Fitting an antibody Fv to a bacterial hydroxymyristoyl-ACP dehydratase

A surface built from strands and loops, with long charged side chains among small polar and hydrophobic ones, is chemically awkward to bind: every polar group that a binder covers loses water and needs something in return. That was the problem posed by this site on hydroxymyristoyl-ACP dehydratase, an enzyme of bacterial fatty acid synthesis.

The target sequence: MGNQWSLLKEIKATNGSHIEALGDVPADSPWFSGHFPGEPILPGVALVAAVKQAILEEALKKGMQLQLHSLRRVRFMQPVRPGDKLSISINSEDVGDDVSFSFKIMKKENIVSSGHMTAKKING

The starting Fv: VH: QVQLQESGPGLVKPSQTLSLTCSFSGFSLSTPGQGVGWIRQPSGKGLEWLAHIESNGDTYYNPSLKSRLTISKDTSKNQVSLKITSVTAADTAVYFCARHLQESEGFDSWGQGTLVTVSS VL: DIQMTQSTSSLSASVGDRVTITCRASQSILGPLNWYQQKPGKAVKLLIYWADLLQSGVPSRFSGSGSGTDYTLTISSLQQEDFATYFCQQFKTDYFTFGQGTKLEIK

Co-folded model of the target and the binder:
Amino acid sequence: MGNQWSLLKEIKATNGSHIEALGDVPADSPWFSGHFPGEPILPGVALVAAVKQAILEEALKKGMQLQLHSLRRVRFMQPVRPGDKLSISINSEDVGDDVSFSFKIMKKENIVSSGHMTAKKING
Amino acid sequence: QVQLQESGPGLVKPSQTLSLTCSFSGFSLSTPGQGVGWIRQPSGKGLEWLAHIESNGDTYYNPSLKSRLTISKDTSKNQVSLKITSVTAADTAVYFCARHLQESEGFDSWGQGTLVTVSS
Amino acid sequence: DIQMTQSTSSLSASVGDRVTITCRASQSILGPLNWYQQKPGKAVKLLIYWADLLQSGVPSRFSGSGSGTDYTLTISSLQQEDFATYFCQQFKTDYFTFGQGTKLEIK
């Protein structure tokens, strides 16, 4: 049994400042427990968790540890439902001892969530 | 059909407060993800964002002008107001109001603009 | 704060041409970028948001691309109604800033 909370299916492409990833939203995801009977809608925190997971996994592959610090202008534009397929785009830039991130999550051609994060480099 | 219209004094003396009103139709600030902002354009120059207010009451200001700006809304009247204190000739411009959308963090529908001249 | 520079203030082209308009940020913005069209006597229009997403109702001949500090708006086959001034706008920060504009004129 893998991590049933993870929406992240695969990281499709990366370079030093960009992550492109795919997510799946299975009907049996624990994220839907109690949210909501008869009308399952993925909580916004699950979308943010998928972005965080992609950032931290890719940082670890580069031998870097990050501590996520803040969120800014996180938006949820459309509901996400069981069976949806997600495209996650994350761009980054080093800003001194911090790393700045901008992300968007797409369902087909529509933005379902976007926002900004900062992280601190640990042991820098 | 989204429509916005600016209303202002036309002429303002230096050191006075400039008051602008945006009246709009075709959308409501009771709808999440909607907002109204103000952008100005001095003659022959580019666009300068001033402020915007979102349906949830959050306000955002151009930090170089923030001490002089106040934006407010009246959701029931479909109006948004901007005040600019202590005006100078540098505040002479065409003032636009426009609908702000969270999806784009941009301004998808604009009014025609109103000229404000600061002159003694 | 992030300054947006459109180094070309005026550009001449003919109907049917492929046209690119560029915008450079003073620091990397990584996608939070919009494009607008302004014509005299007309309301300003949003064309492209998030660097490459086409606003509803905008013709498909318009497209956006770019990353980091360098962004472009492309018109694949210029039409008579496309002669206008084009502005970029960044929203990476809470201080939204516009480029100075590029006027596209008939050659």

None of these antibodies was made or assayed, so all structures and binding effects are predictions. Residues are numbered sequentially along each chain, not by an antibody scheme. Each mutant was compared with the parent, meaning the best design up to that point.

The first mutant carried light Asp94→Gln in CDR-L3. The starting Fv had no reliable placement on the target, so the aspartate had no assignable partners. The replacement was predicted to be damaging, and the placement stayed uncertain. Losing a negative charge near an arginine-bearing site may have been the cost.

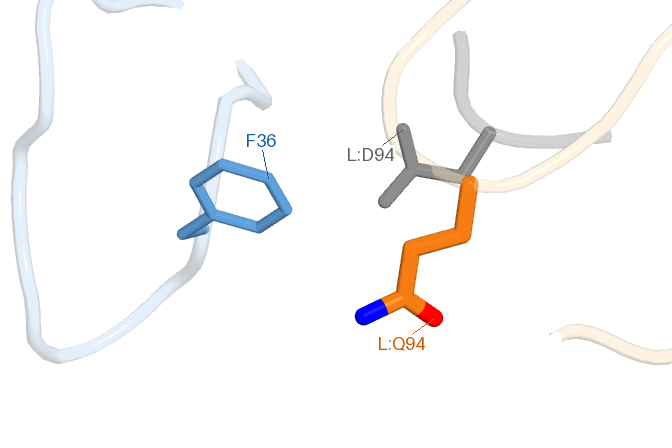
Light Asp94→Gln with target Phe36, the old binder laid onto the new pose, with the old side chain in gray, the new one in orange and the target in blue. Throughout, dashed lines are the polar contacts of just the one model drawn; the text goes by what most predictions agree on, which may be fewer bonds.

Light Leu53→Met exchanged a branched CDR-L2 side chain, its contacts unknown, for a longer and more flexible one. The modelled interface deteriorated. No trustworthy pose emerged to explain why.

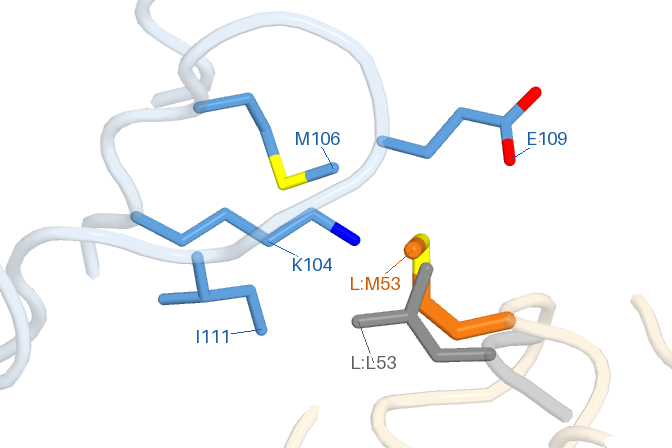
Light Leu53→Met with target Lys104, Met106, Glu109 and Ile111.

In CDR-H3, heavy Glu103→Phe put an aromatic ring in place of an acid with no established partner. This was predicted to be damaging. The binding mode remained unresolved, and either the added bulk or the lost polarity could have been responsible.

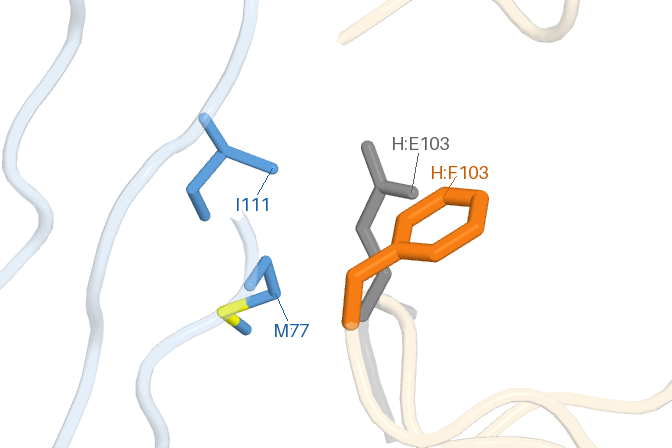
Heavy Glu103→Phe with target Met77 and Ile111.

Light Leu30→Ile moved a side-chain branch closer to the backbone of CDR-L1, where the leucine's neighbours on the target were undefined. The modelled interface deteriorated, still without a dependable pose. Since the two residues are similarly hydrophobic, shape or backbone preference was the likelier cause.

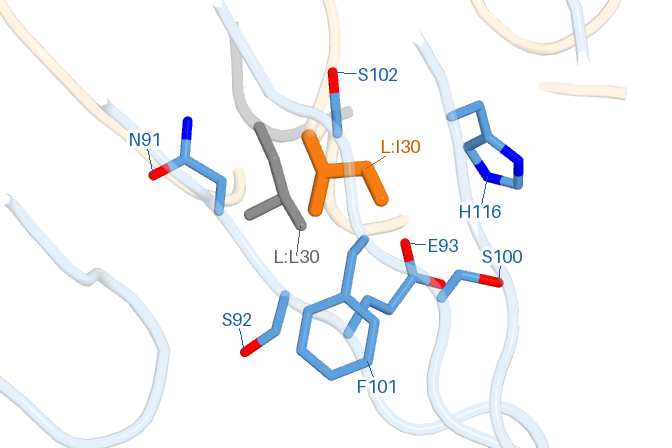
Light Leu30→Ile with target residues including Asn91, Ser92, Ser100 and Phe101.

Next, light Thr93→Asp added a charge to CDR-L3, replacing a threonine whose contacts could not be read. The change was predicted to be damaging and left the docking unsettled. Apparently, extra negative charge in this loop was not enough by itself.

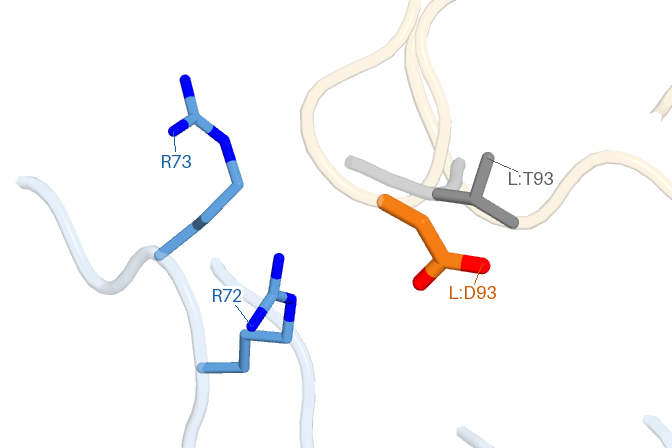
Light Thr93→Asp with target Arg72 and Arg73.

Light Tyr49→Val shrank a framework residue beside CDR-L2, whose role in the parent was unknown. The prediction marked it as damaging. The mutant could not be placed reliably, though valine would plausibly offer less reach and packing surface than the ring.

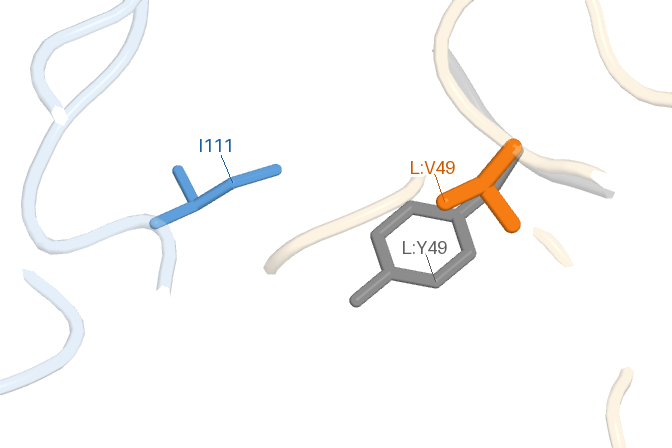
Light Tyr49→Val with target Ile111.

With light Ser28→Tyr, a small CDR-L1 residue of undetermined contacts became a large aromatic one. The modelled interface deteriorated, and the pose was too uncertain to supply a reason.

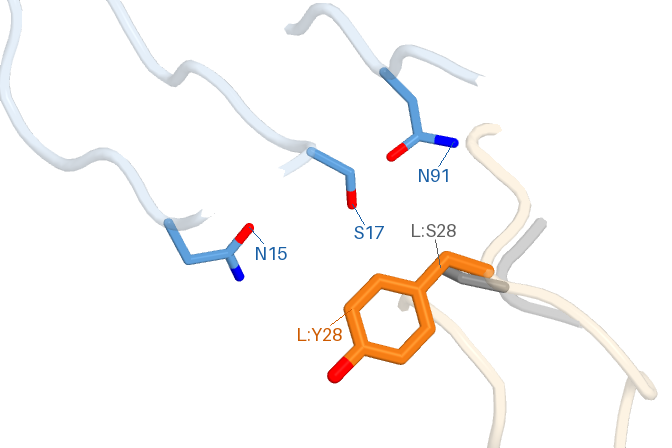
Light Ser28→Tyr with target Asn15, Ser17 and Asn91, the old binder laid onto the new pose.

Light Phe91→Glu replaced a CDR-L3 ring, for which no target partner could be named, with a carboxylate. It was predicted to be damaging, and no credible pose appeared. This position often helps pack the antibody's own loops together, a job that a charge might do poorly.

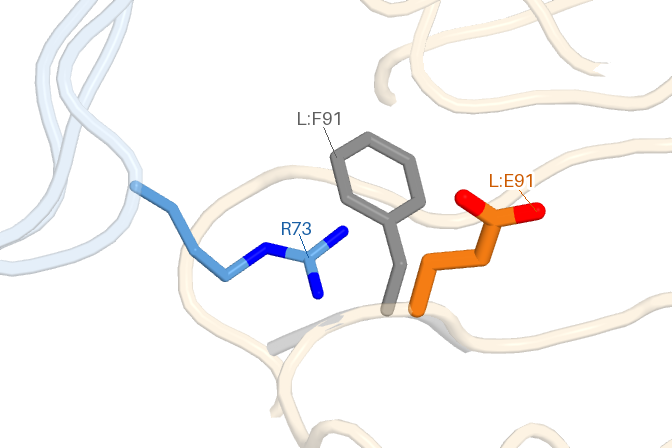
Light Phe91→Glu with target Arg73.

Light Lys92→Tyr, also made on the starting Fv, swapped a CDR-L3 cation with no defined contacts for a neutral aromatic residue. The modelled interface improved greatly, and this mutant became the parent. The Fv now took a well-defined pose, in which the backbone of light Tyr92 hydrogen-bonded to target Arg72 and Arg73 while the residue rested against target His116. Removing the lysine probably relieved repulsion from the arginines, and the ring may have added useful packing, although one replacement could not separate these effects.

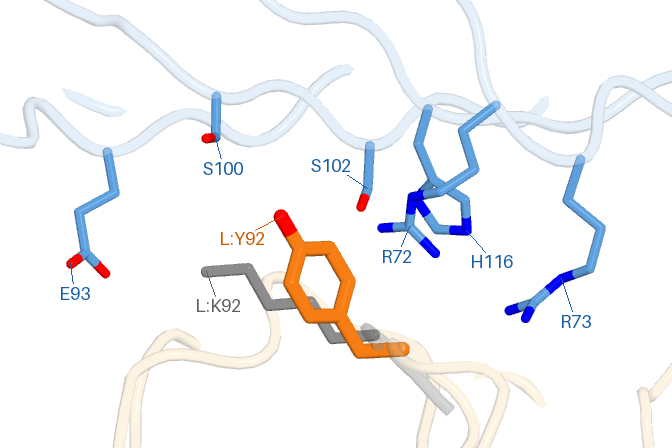
Light Lys92→Tyr with target residues including Arg72, Arg73 and His116.

On that parent, light Gly31→Asn added a side chain to a CDR-L1 residue that only grazed target Asn91. The replacement was predicted to be damaging. The asparagine made the same marginal contact, while neighbouring light Leu30 lost its backbone hydrogen bond to target Asn91 and packed against it instead. Glycine may have allowed the loop conformation needed for that bond.

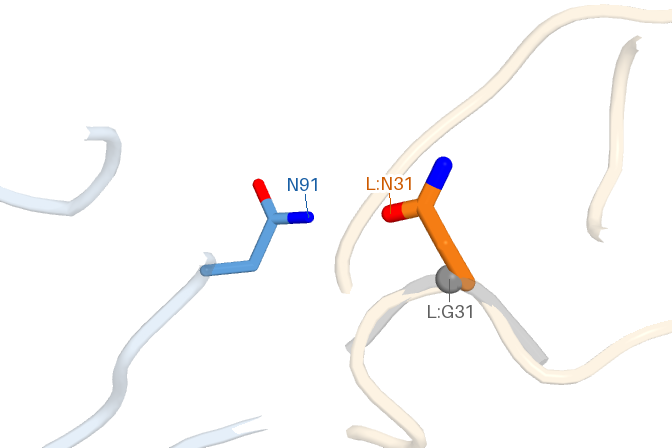
Light Gly31→Asn with target Asn91.

Light Thr93→Tyr enlarged a residue whose backbone hydrogen-bonded to target Arg73. The modelled interface deteriorated sharply, and the Fv no longer had a reliable pose. Since aspartate had also fared poorly here in the starting Fv, the compact, branched threonine may have supported the shape of CDR-L3.

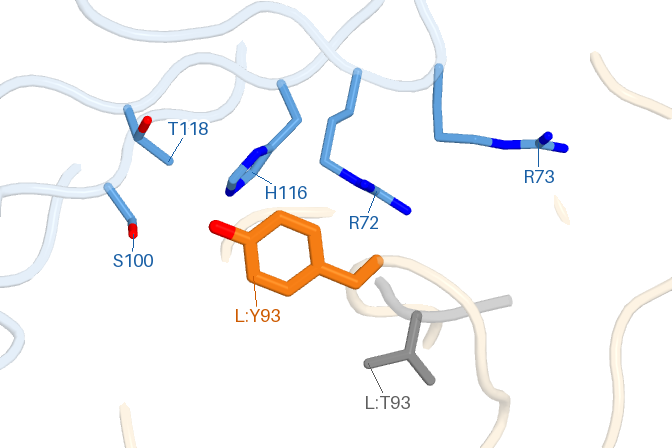
Light Thr93→Tyr with target Arg72, Arg73, Ser100, His116 and Thr118.

Light Leu30→Asp altered a residue that lay against target Ser92, Ser100 and Phe101 and bonded through its backbone to target Asn91. This was predicted to be severely damaging, with loss of the defined pose. A short carboxylate would probably be costly to dehydrate there and would cover less surface. Together with the earlier isoleucine result, this suggested that both the shape and the hydrophobicity of leucine mattered.

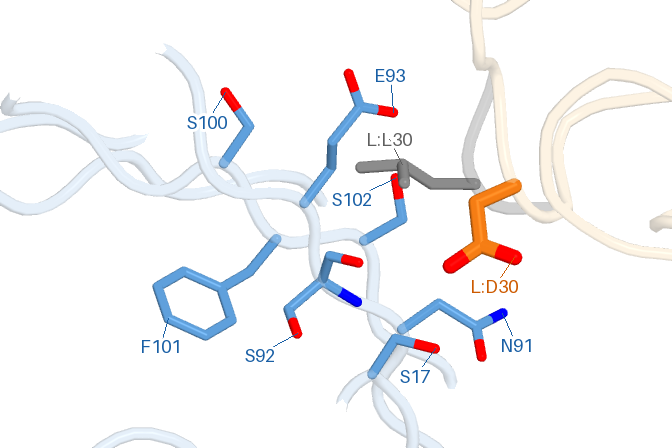
Light Leu30→Asp with target residues including Asn91, Ser92, Ser100 and Phe101, the mutant laid onto the parent's pose.

Light Pro32→Glu placed an acid in CDR-L1 where proline had rested on target Ser102. It was predicted to be strongly advantageous and was carried forward alongside light Tyr92. The glutamate formed a salt bridge with target Arg73, hydrogen-bonded to target Ser102 and His116, and packed against that histidine. Heavy Glu105 also gained packing against target Arg73. The likely reason was that glutamate reached a cluster of polar groups to which proline's side chain could offer neither charge nor hydrogen bonds.

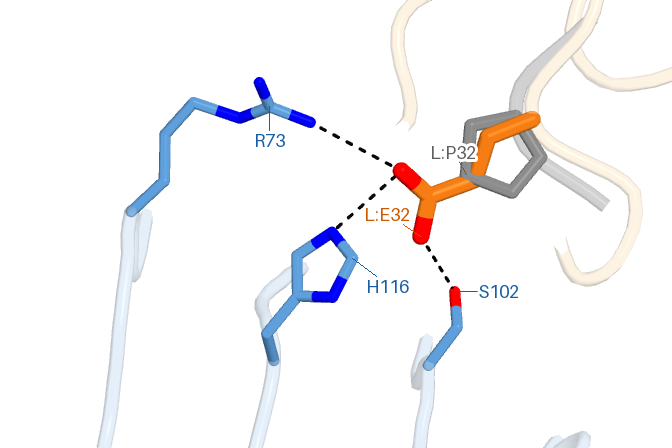
Light Pro32→Glu with target Arg73, Ser102 and His116.

Heavy Glu103→Asn shortened and neutralized a residue that leaned on target Ile111 and hydrogen-bonded to its backbone. The replacement was predicted to be tolerated, with essentially no change, and the parent was retained. The asparagine packed against target Met77 instead, and light Leu53 gained contact with target Lys104. These gains may have offset the losses. The charge thus seemed dispensable, which pointed to bulk or hydrophobicity as the earlier difficulty with phenylalanine, albeit in a different parent.

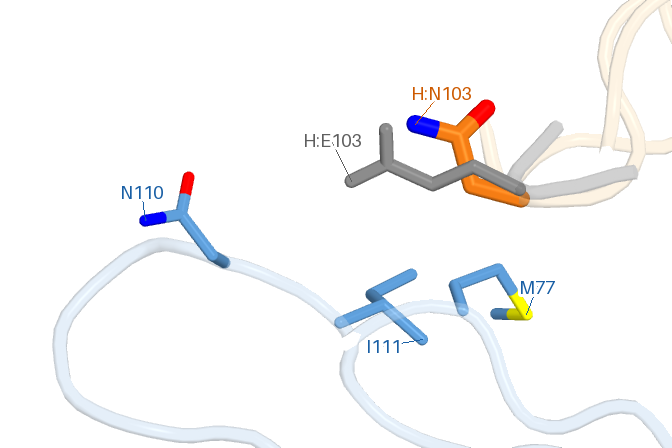
Heavy Glu103→Asn with target Met77, Asn110 and Ile111.

The best design overall combined light Lys92→Tyr and light Pro32→Glu, and its modelled interface was well defined and greatly improved over the start.

Its sequence: VH: QVQLQESGPGLVKPSQTLSLTCSFSGFSLSTPGQGVGWIRQPSGKGLEWLAHIESNGDTYYNPSLKSRLTISKDTSKNQVSLKITSVTAADTAVYFCARHLQESEGFDSWGQGTLVTVSS VL: DIQMTQSTSSLSASVGDRVTITCRASQSILGELNWYQQKPGKAVKLLIYWADLLQSGVPSRFSGSGSGTDYTLTISSLQQEDFATYFCQQFYTDYFTFGQGTKLEIK

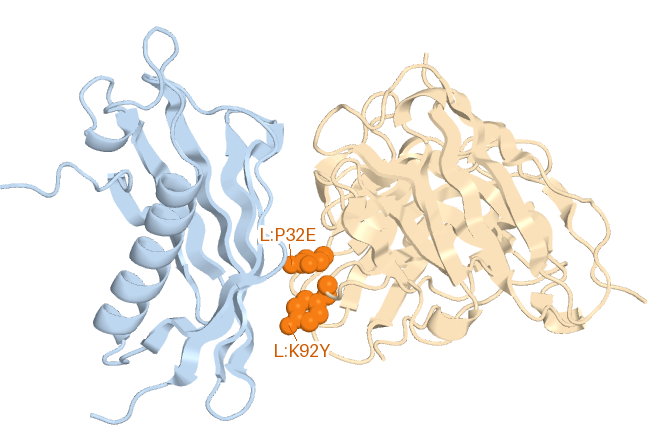
The final complex, with the target in pale blue, the binder in pale orange and the side chains that differ from the start as orange spheres.

Taken together, the predictions favored a binder that met the target's loop arginines with well-placed acids and backbone hydrogen bonds. Light Glu32 linked target Arg73, Ser102 and His116. Further salt bridges joined light Asp94 to target Arg72 and Arg73, heavy Glu105 to target Arg73 and Arg75, and heavy Glu54 to target Arg75, although those heavy positions were never varied. Light Phe91, Tyr92 and Thr93 supplied the backbone bonds, with aromatic residues preferred at the first two positions and threonine at the third.

Over the target's strands, the models favored close packing: leucine at light 30, flanked by small light Ser28 and Gly31, and light Tyr49, Trp50 and Leu53 gathered around target Ile111. Heavy 103 accepted either glutamate or asparagine. The predictions argued against lysine at light 92, large rings at light 28, light 93 or heavy 103, and reshaping or trimming the packing side chains at light 30, 49 and 53. They also disfavored acids at light 30, 91 and 93, so added negative charge was expected to help only where it could reach a partner without sacrificing packing or loop shape.